User: A binder for this site faces a mixed surface: greasy side chains on β strands, with polar groups and a glutamate close by. It has to cover the first without stranding the second. The target is the fimbrial outer membrane usher protein from the Klebsiella/Raoultella group, possibly just one domain of it.
Target sequence: MQNNVTIMARQANSQPLPFAASIFDPSGKEIGVVGQGSMMFISDASVQHATVKWSGGQCTVELGKAKSKERVCR
Starting minibinder, 71 residues: SEREFREALEEILSRYLKRMSEKKREKAEMFFESELQFYARNPDISERQMRRMIRQFEAFIAKEAEEEEED

Predicted complex (target, then binder):
């Protein structure tokens, strides 16, 4: 059973997340990837937050009860 | 067109999926779906941009397939 979720997010400086960045849950398990258009594609959105990592840095997006269409990755 | 985009991505996947572990194949399939969703949301992209997206997809998939050999 797949629970794939699409979440729009941008970095705190308003720049898009890098294409192909990896997304990890709090335990360090890879749960998704960043696609085109700063779109987070996640197989398990039940976690409280996720970390997006790429060669230039990382940031964290909250996955809880966020109501906005576009989230901030800080 | 969306059909042409999808067929191009599927052709790329078919060349690389056999060389990937099951975990890497799941990741590759997630990228495939994300590309299709982006195109569906942006049907007005130029043919030049579509070809660029296809090249980026292939480059990433090829890199994922090669990482297993180096480690």
């Amino acid at each position: 059973m797949q629970n794939n979720v699409t979440i729009m997010a941008r970095q705190a400086n308003s720049q898009p997340l890098p294409f192909a960045a990896s997304i990890f849950d709090p335990s360090g398990k890879e749960i998704g990837v960043v696609g085109q258009g700063s779109m987070m594609f996640i197989s398990d959105a039940s976690v409280q937050h996720a970390t997006v990592k790429w060669s230039g840095g990382q940031c964290t997006v909250e996955l809880g009860k966020a109501k906005s269409k576009e989230r901030v990755c800080r | 067109s969306e059909r042409e985009f999808r067929e191009a991505l599927e052709e790329i996947l078919s060349r690389y999926l056999k060389r990937m572990s099951e975990k890497k194949r799941e990741k590759a399939e997630m990228f495939f779906e994300s590309e299709l969703q982006f195109y569906a949301r942006n049907p007005d992209i130029s043919e030049r941009q579509m070809r660029r997206m296809i090249r980026q997809f292939e480059a990433f998939i090829a890199k994922e397939a090669e990482e297993e050999e180096e480690d």
What does the starting design set against that surface?

Expert: Mostly its helix 2. Binder Met30 lies on target Gly32, Phe41, Ile42 and Ser43, while binder Phe31 covers target Phe19, Ala20 and Val33. Binder Lys27 pairs with target Glu30 and hydrogen-bonds target Ser22. Helix 3 adds a few contacts around target Phe19 and Gln36. These structures and outcomes are computed, not measured, so take every effect on binding as a prediction. Each candidate is compared with the incumbent, which changes only when a candidate is predicted to be better.

User: Start with M30Q, in the middle of helix 2, where Met30 covers target Gly32, Phe41, Ile42 and Ser43. Could you give me your best estimate of whether it strengthens, weakens or preserves binding to the target?

Expert: Weakens, by this estimate, so the starting design remains the incumbent. The model can't place this candidate reliably, leaving no new contacts to read. A likely factor is the loss of methionine's greasy surface over target Phe41 and Ile42, though one substitution can't prove that polarity is the fault.

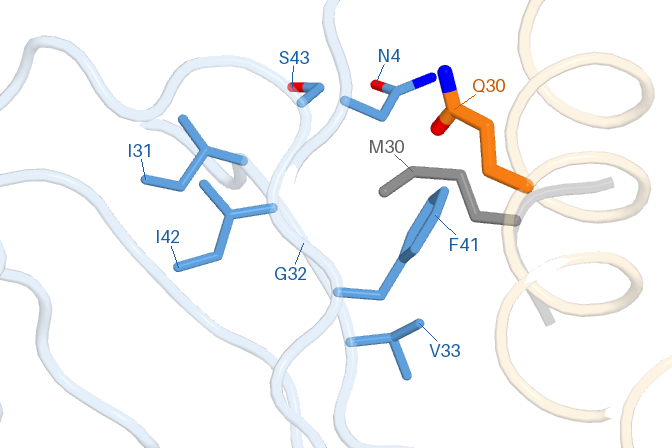
Close-up of M30Q with target residues including Gly32, Phe41 and Ile42; the old side chain is gray, the new one orange and the target's residues blue. In every panel, a dashed line is a polar contact in that particular model; the text goes by what most predictions agree on, which may be fewer bonds.

User: Next, S34G. Ser34 is also on helix 2 and rests against target Phe41. Hypothetically, would this mutation make the binder worse at binding the target or better?

Expert: Neither better nor worse, by prediction; the incumbent stays. Gly34 only grazes target Phe41, and binder Glu33 and Gln37 lose their contact with that residue too. Binder Phe31 gains target Gly35, and Glu35 now hydrogen-bonds the backbone of target Gln36 rather than its side chain. Serine is small, so it probably had little to contribute here.

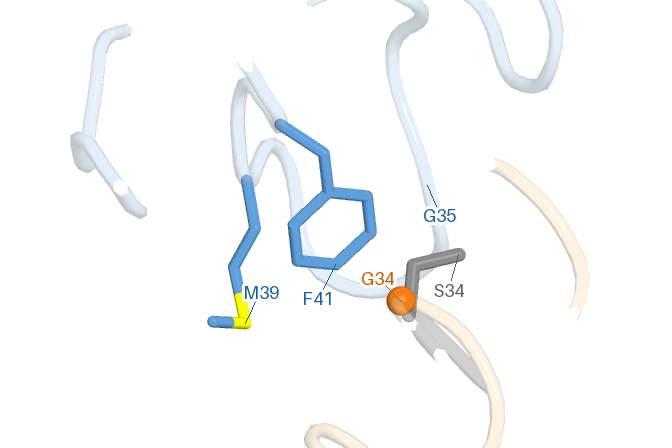
Close-up of S34G with target residues Gly35, Met39 and Phe41.

User: F38N comes further along helix 2, where Phe38 packs against target Gln36. Is it expected to increase the affinity of the binder for the target?

Expert: No; a large decrease is expected, and the incumbent stands. No dependable placement comes out of the model, so any new contacts are unknown. Asparagine is small and polar, and probably can't replace the broad aromatic face that phenylalanine lays on target Gln36.

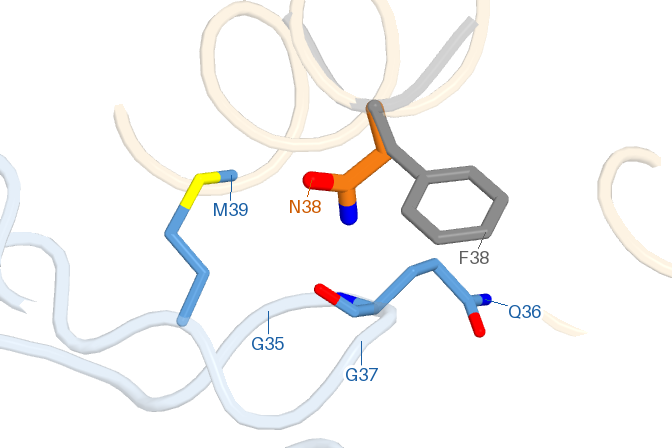
Close-up of F38N, laid onto the earlier design's pose, with target residues Gly35, Gln36, Gly37 and Met39.

User: One position back is Q37V. Gln37 hydrogen-bonds target Thr6 and packs on target Phe41. Would you keep the variant or drop it?

Expert: Keep it; predicted binding improves, and Q37V becomes the incumbent. Val37 gives up the hydrogen bond to target Thr6 and instead packs on target Met39 and Phe41. The likely reason is that a greasy side chain suits these two greasy neighbors better than an amide does.

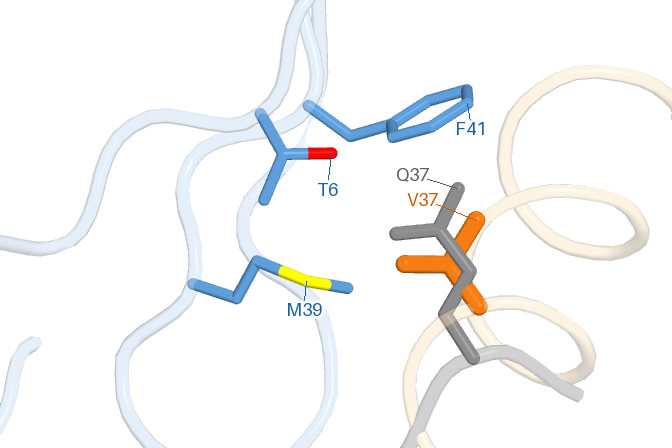
Close-up of Q37V with target residues Thr6, Met39 and Phe41.

User: Then K23R, near the start of helix 2. Lys23 has no steady contact with the target. Should I expect this mutation to boost binding?

Expert: No, expect no change; the prediction is level and the incumbent stays. Arg23 makes only slight contact with target Glu30. Both side chains are positively charged, so the swap probably changes little about how this position meets that glutamate.

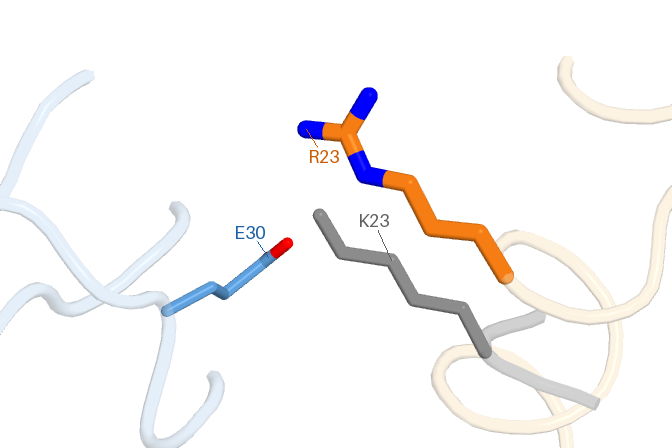
Close-up of K23R with target residue Glu30.

User: Now a pair, F38Y+F60A. In the incumbent, Phe38 packs on target Gln36 and Gly37, while Phe60, on helix 3, packs on target Ala20. Could you give me your best estimate of whether the pair strengthens, weakens or preserves binding?

Expert: Strengthens, by this estimate, and by a large margin; the pair joins Q37V in the incumbent. Tyr38 still packs on target Gln36, and Ala60 lightly touches target Phe19 and Ala20. Binder Lys27 swaps its salt bridge with target Glu30 for a hydrogen bond to the backbone of target Ala20, and also packs on target Ser22. Binder Glu35 now packs on target Phe19. Tyrosine plausibly helps by keeping the aromatic ring and adding a polar hydroxyl, but the two mutations came together, so neither can claim the gain.

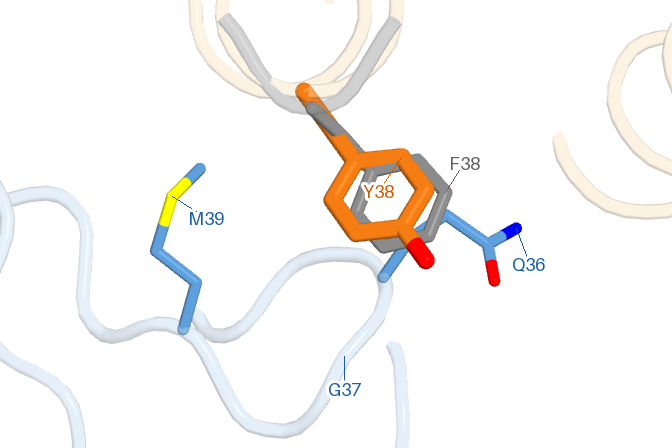
Close-up of F38Y with target residues Gln36, Gly37 and Met39.

User: Another pair, K27D+Q56I. Lys27 hydrogen-bonds target Ser22 and the backbone of target Ala20, and packs on target Ser22 and Val33. Gln56, on helix 3, packs on target Phe19 and hydrogen-bonds target Gln36. Hypothetically, would this make the binder worse at binding the target or better?

Expert: Worse, and by a lot, according to the prediction. The incumbent stays. The candidate has no trustworthy modelled placement, so neither new side chain can be assigned contacts. Reversing the charge at position 27, with target Glu30 nearby, is a plausible cause, but the pair doesn't separate it from Q56I.

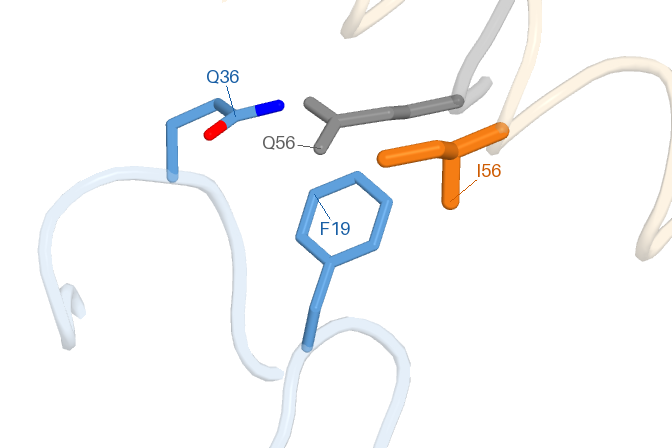
Close-up of Q56I, laid onto the earlier design's pose, with target residues Phe19 and Gln36.

User: What about K27S+M30H? Lys27 has the contacts just described, and Met30 packs on target Ile31, Gly32, Phe41, Ile42 and Ser43. Is this expected to increase the affinity of the binder for the target?

Expert: No; a large decrease is expected, and the incumbent is unchanged. Again the model settles on no reliable arrangement. Serine lacks lysine's length and charge, which may explain part of the loss, but M30H could be responsible for any share of it.

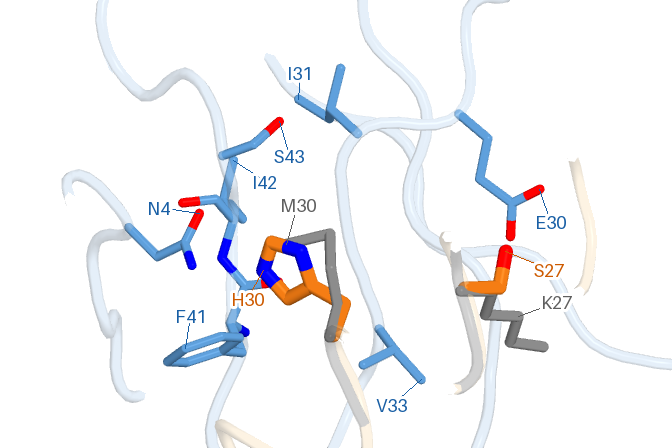
Close-up of K27S+M30H, laid onto the earlier design's pose, with target residues including Glu30, Val33, Phe41 and Ile42.

User: Consider E35Y. Glu35, on helix 2, packs on target Phe19 and hydrogen-bonds both the side chain and the backbone of target Gln36. Would you keep the variant or drop it?

Expert: Drop it; predicted binding suffers badly, and the incumbent holds. The pose is too uncertain to show what Tyr35 touches. Tyrosine is bulkier and has no carboxylate, so it probably can't reproduce glutamate's hydrogen bonding to target Gln36.

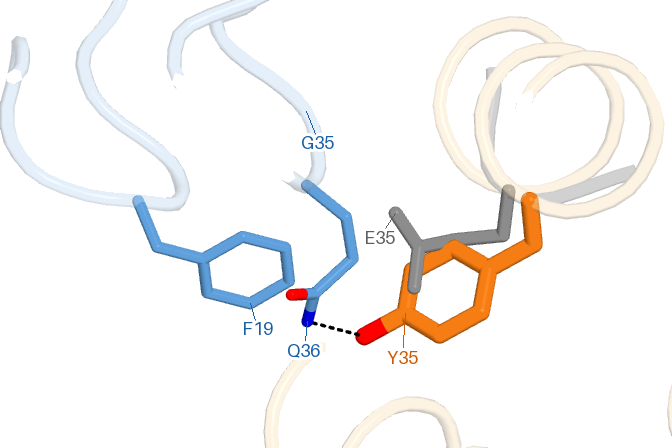
Close-up of E35Y with target residues Phe19, Gly35 and Gln36.

User: Next is E33D+E64D. Glu33, on helix 2, packs on target Phe41; Glu64, on helix 3, has no steady target contact. Should I expect the pair to boost binding?

Expert: No, expect a decline, so the incumbent remains. Asp33 only skims target Asn4 and Phe41, and Asp64 still has no steady contact. Binder Lys27 loses its backbone-directed hydrogen bond to target Ala20 and its packing on target Ser22, despite small packing gains at binder positions 35, 37 and 38. Aspartate's shorter reach at position 33 is the likelier cause, though the pair doesn't prove it.

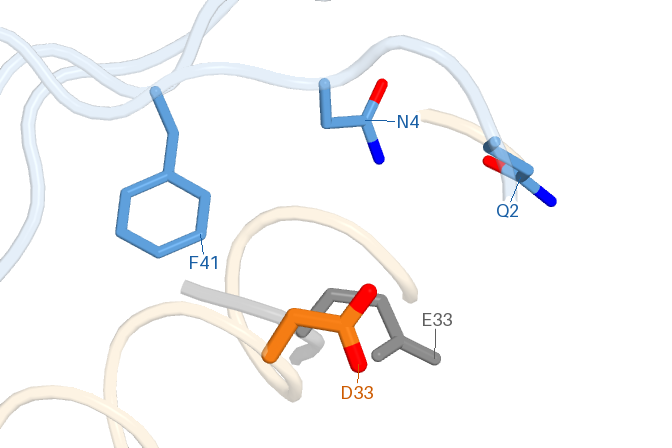
Close-up of E33D with target residues Gln2, Asn4 and Phe41.

User: Take F31L. Phe31, on helix 2, packs on target Phe19, Ala20 and Val33. Could you give me your best estimate of whether it strengthens, weakens or preserves binding?

Expert: Strengthens, by this estimate, and F31L enters the incumbent. Leu31 packs on the same three target residues. Binder Glu35 gains packing on target Gln36 but loses its hydrogen bond to that residue's backbone; binder Val37 packs on target Phe41, and Lys27 no longer packs on target Ser22. Leucine keeps the position greasy without an aromatic ring, but the contacts don't show why that should be an improvement.

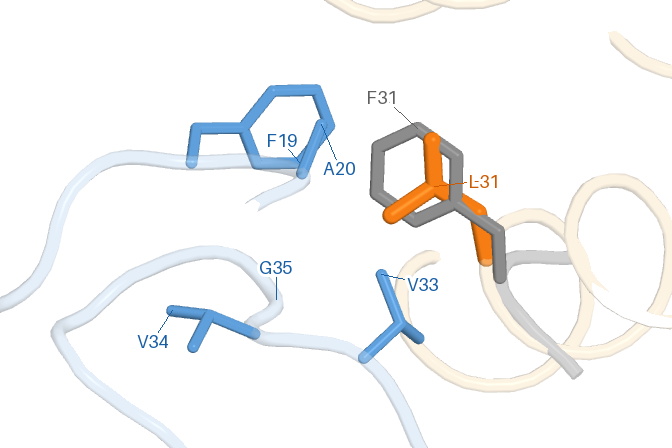
Close-up of F31L with target residues Phe19, Ala20, Val33, Val34 and Gly35.

User: Now M30I+M53T. Met30 packs on target Gly32, Phe41 and Ile42, and Met53, on helix 3, packs on target Gln36. Hypothetically, would this make the binder worse at binding the target or better?

Expert: Worse, by a large predicted margin; the incumbent stays. Ile30 packs on target Val33 and Phe41, while Thr53 keeps target Gln36. Elsewhere, binder Glu33 loses its hydrogen bond to target Asn4 and its packing on target Phe41, and binder Arg41 loses its hydrogen bond to target Thr6. Isoleucine is as greasy as methionine but differently shaped, which may matter; the pair leaves the blame undivided.

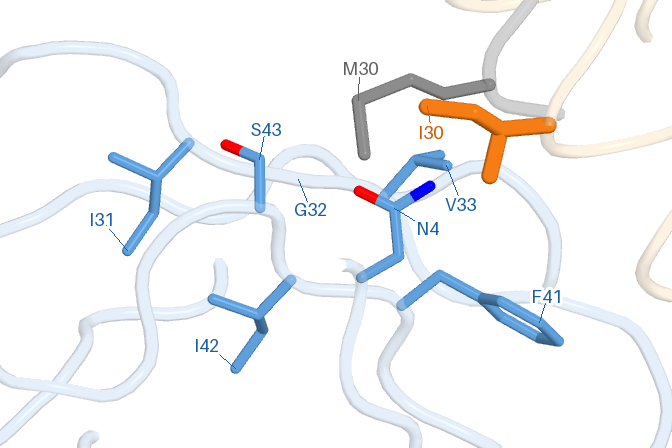
Close-up of M30I with target residues including Val33, Phe41 and Ile42.

User: And S21G, in the loop before helix 2, where Ser21 has no steady target contact? Is it expected to increase the affinity of the binder for the target?

Expert: No; no change is expected, and the incumbent stays. Gly21 makes no steady contact either, which fits a position that sits away from the interface.

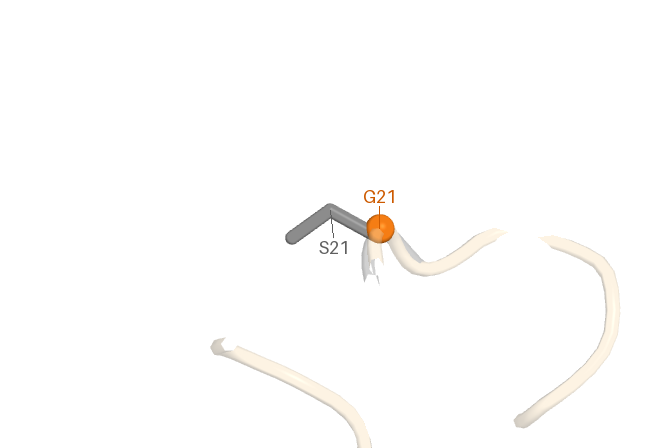
Close-up of S21G, with no target residue near enough to be drawn.

User: F57W is on helix 3, where Phe57 just brushes target Phe19. Would you keep the variant or drop it?

Expert: Drop it; predicted binding suffers heavily, and the incumbent is kept. Yet Trp57 packs on target Phe19, and binder Met30 gains target Val33. The contacts therefore don't explain the loss. Tryptophan's extra bulk may be poorly accommodated, but that is only a guess.

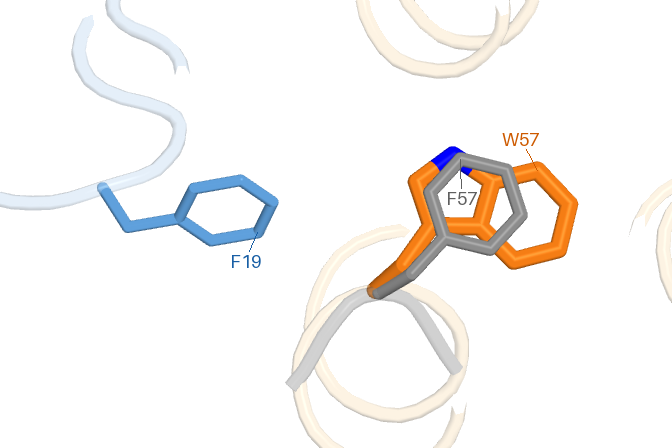
Close-up of F57W with target residue Phe19.

User: Back to position 56, this time Q56D alone. Gln56 packs on target Phe19 and hydrogen-bonds target Gln36. Should I expect it to boost binding?

Expert: No, expect no change; the incumbent stays. Asp56 still packs on target Phe19 but loses the hydrogen bond to target Gln36. That bond is probably not essential, since the prediction holds level without it.

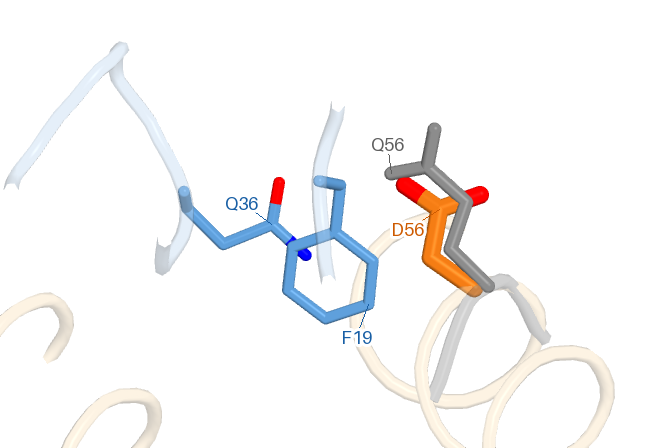
Close-up of Q56D with target residues Phe19 and Gln36.

User: And M30N, with Met30 packing on target Gly32, Phe41 and Ile42? Could you give me your best estimate of whether it strengthens, weakens or preserves binding?

Expert: Preserves it, by this estimate, so the incumbent is unchanged. Asn30 touches target Asn4, Val33 and Phe41 only lightly, and binder Glu33 loses its hydrogen bond to target Asn4. The contacts don't explain why so little is lost. Polarity alone can't be what hurt M30Q, although that candidate was built on the starting design, not this incumbent.

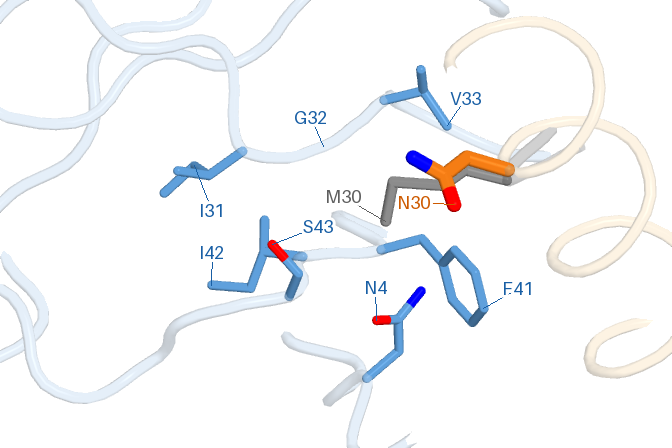
Close-up of M30N with target residues including Asn4, Val33, Phe41 and Ile42.

User: Which design is the overall best, then?

Expert: The incumbent carrying Q37V+F38Y+F60A+F31L. It is predicted to bind far better than the start, through a confidently modelled interface.
Final design: SEREFREALEEILSRYLKRMSEKKREKAEMLFESELVYYARNPDISERQMRRMIRQFEAAIAKEAEEEEED

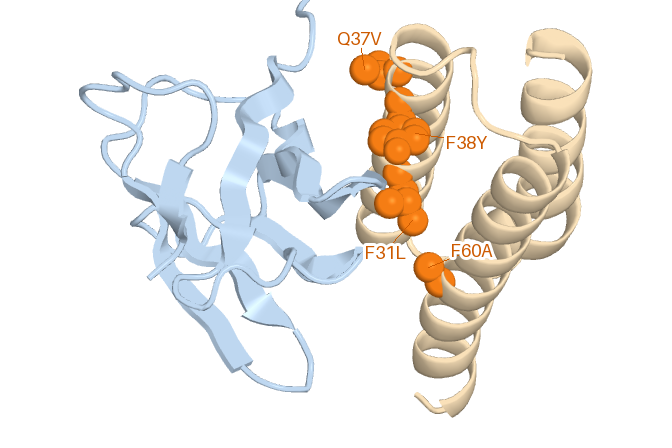
The whole final complex, with the target pale blue, the binder pale orange and the side chains that differ from the start shown as orange spheres.

User: What does this target want from a binder?

Expert: The predictions favor a helix 2 that carries most of the interface, with helix 3 in support. At binder position 37, they favor a greasy side chain such as valine against target Met39 and Phe41. At 31, leucine is preferred to phenylalanine over target Phe19, Ala20 and Val33. Position 38 wants an aromatic on target Gln36: asparagine fares far worse, while tyrosine did well alongside F60A.

Polar anchors matter too. Glutamate is favored at 35, by target Gln36, and tyrosine is to be avoided there. Keep lysine at 27 and glutamate at 33, with some doubt, because their replacements were tried only in pairs. Methionine is the safe choice at 30, but the rule is unclear: glutamine weakens predicted binding, asparagine doesn't, and histidine and isoleucine came with partners.

On helix 3, position 56 accepts glutamine or aspartate, position 53 is unresolved, and tryptophan at 57 is best avoided. Positions 21, 23 and 34 tolerated the one change each was given, so they look like poor places to seek large gains.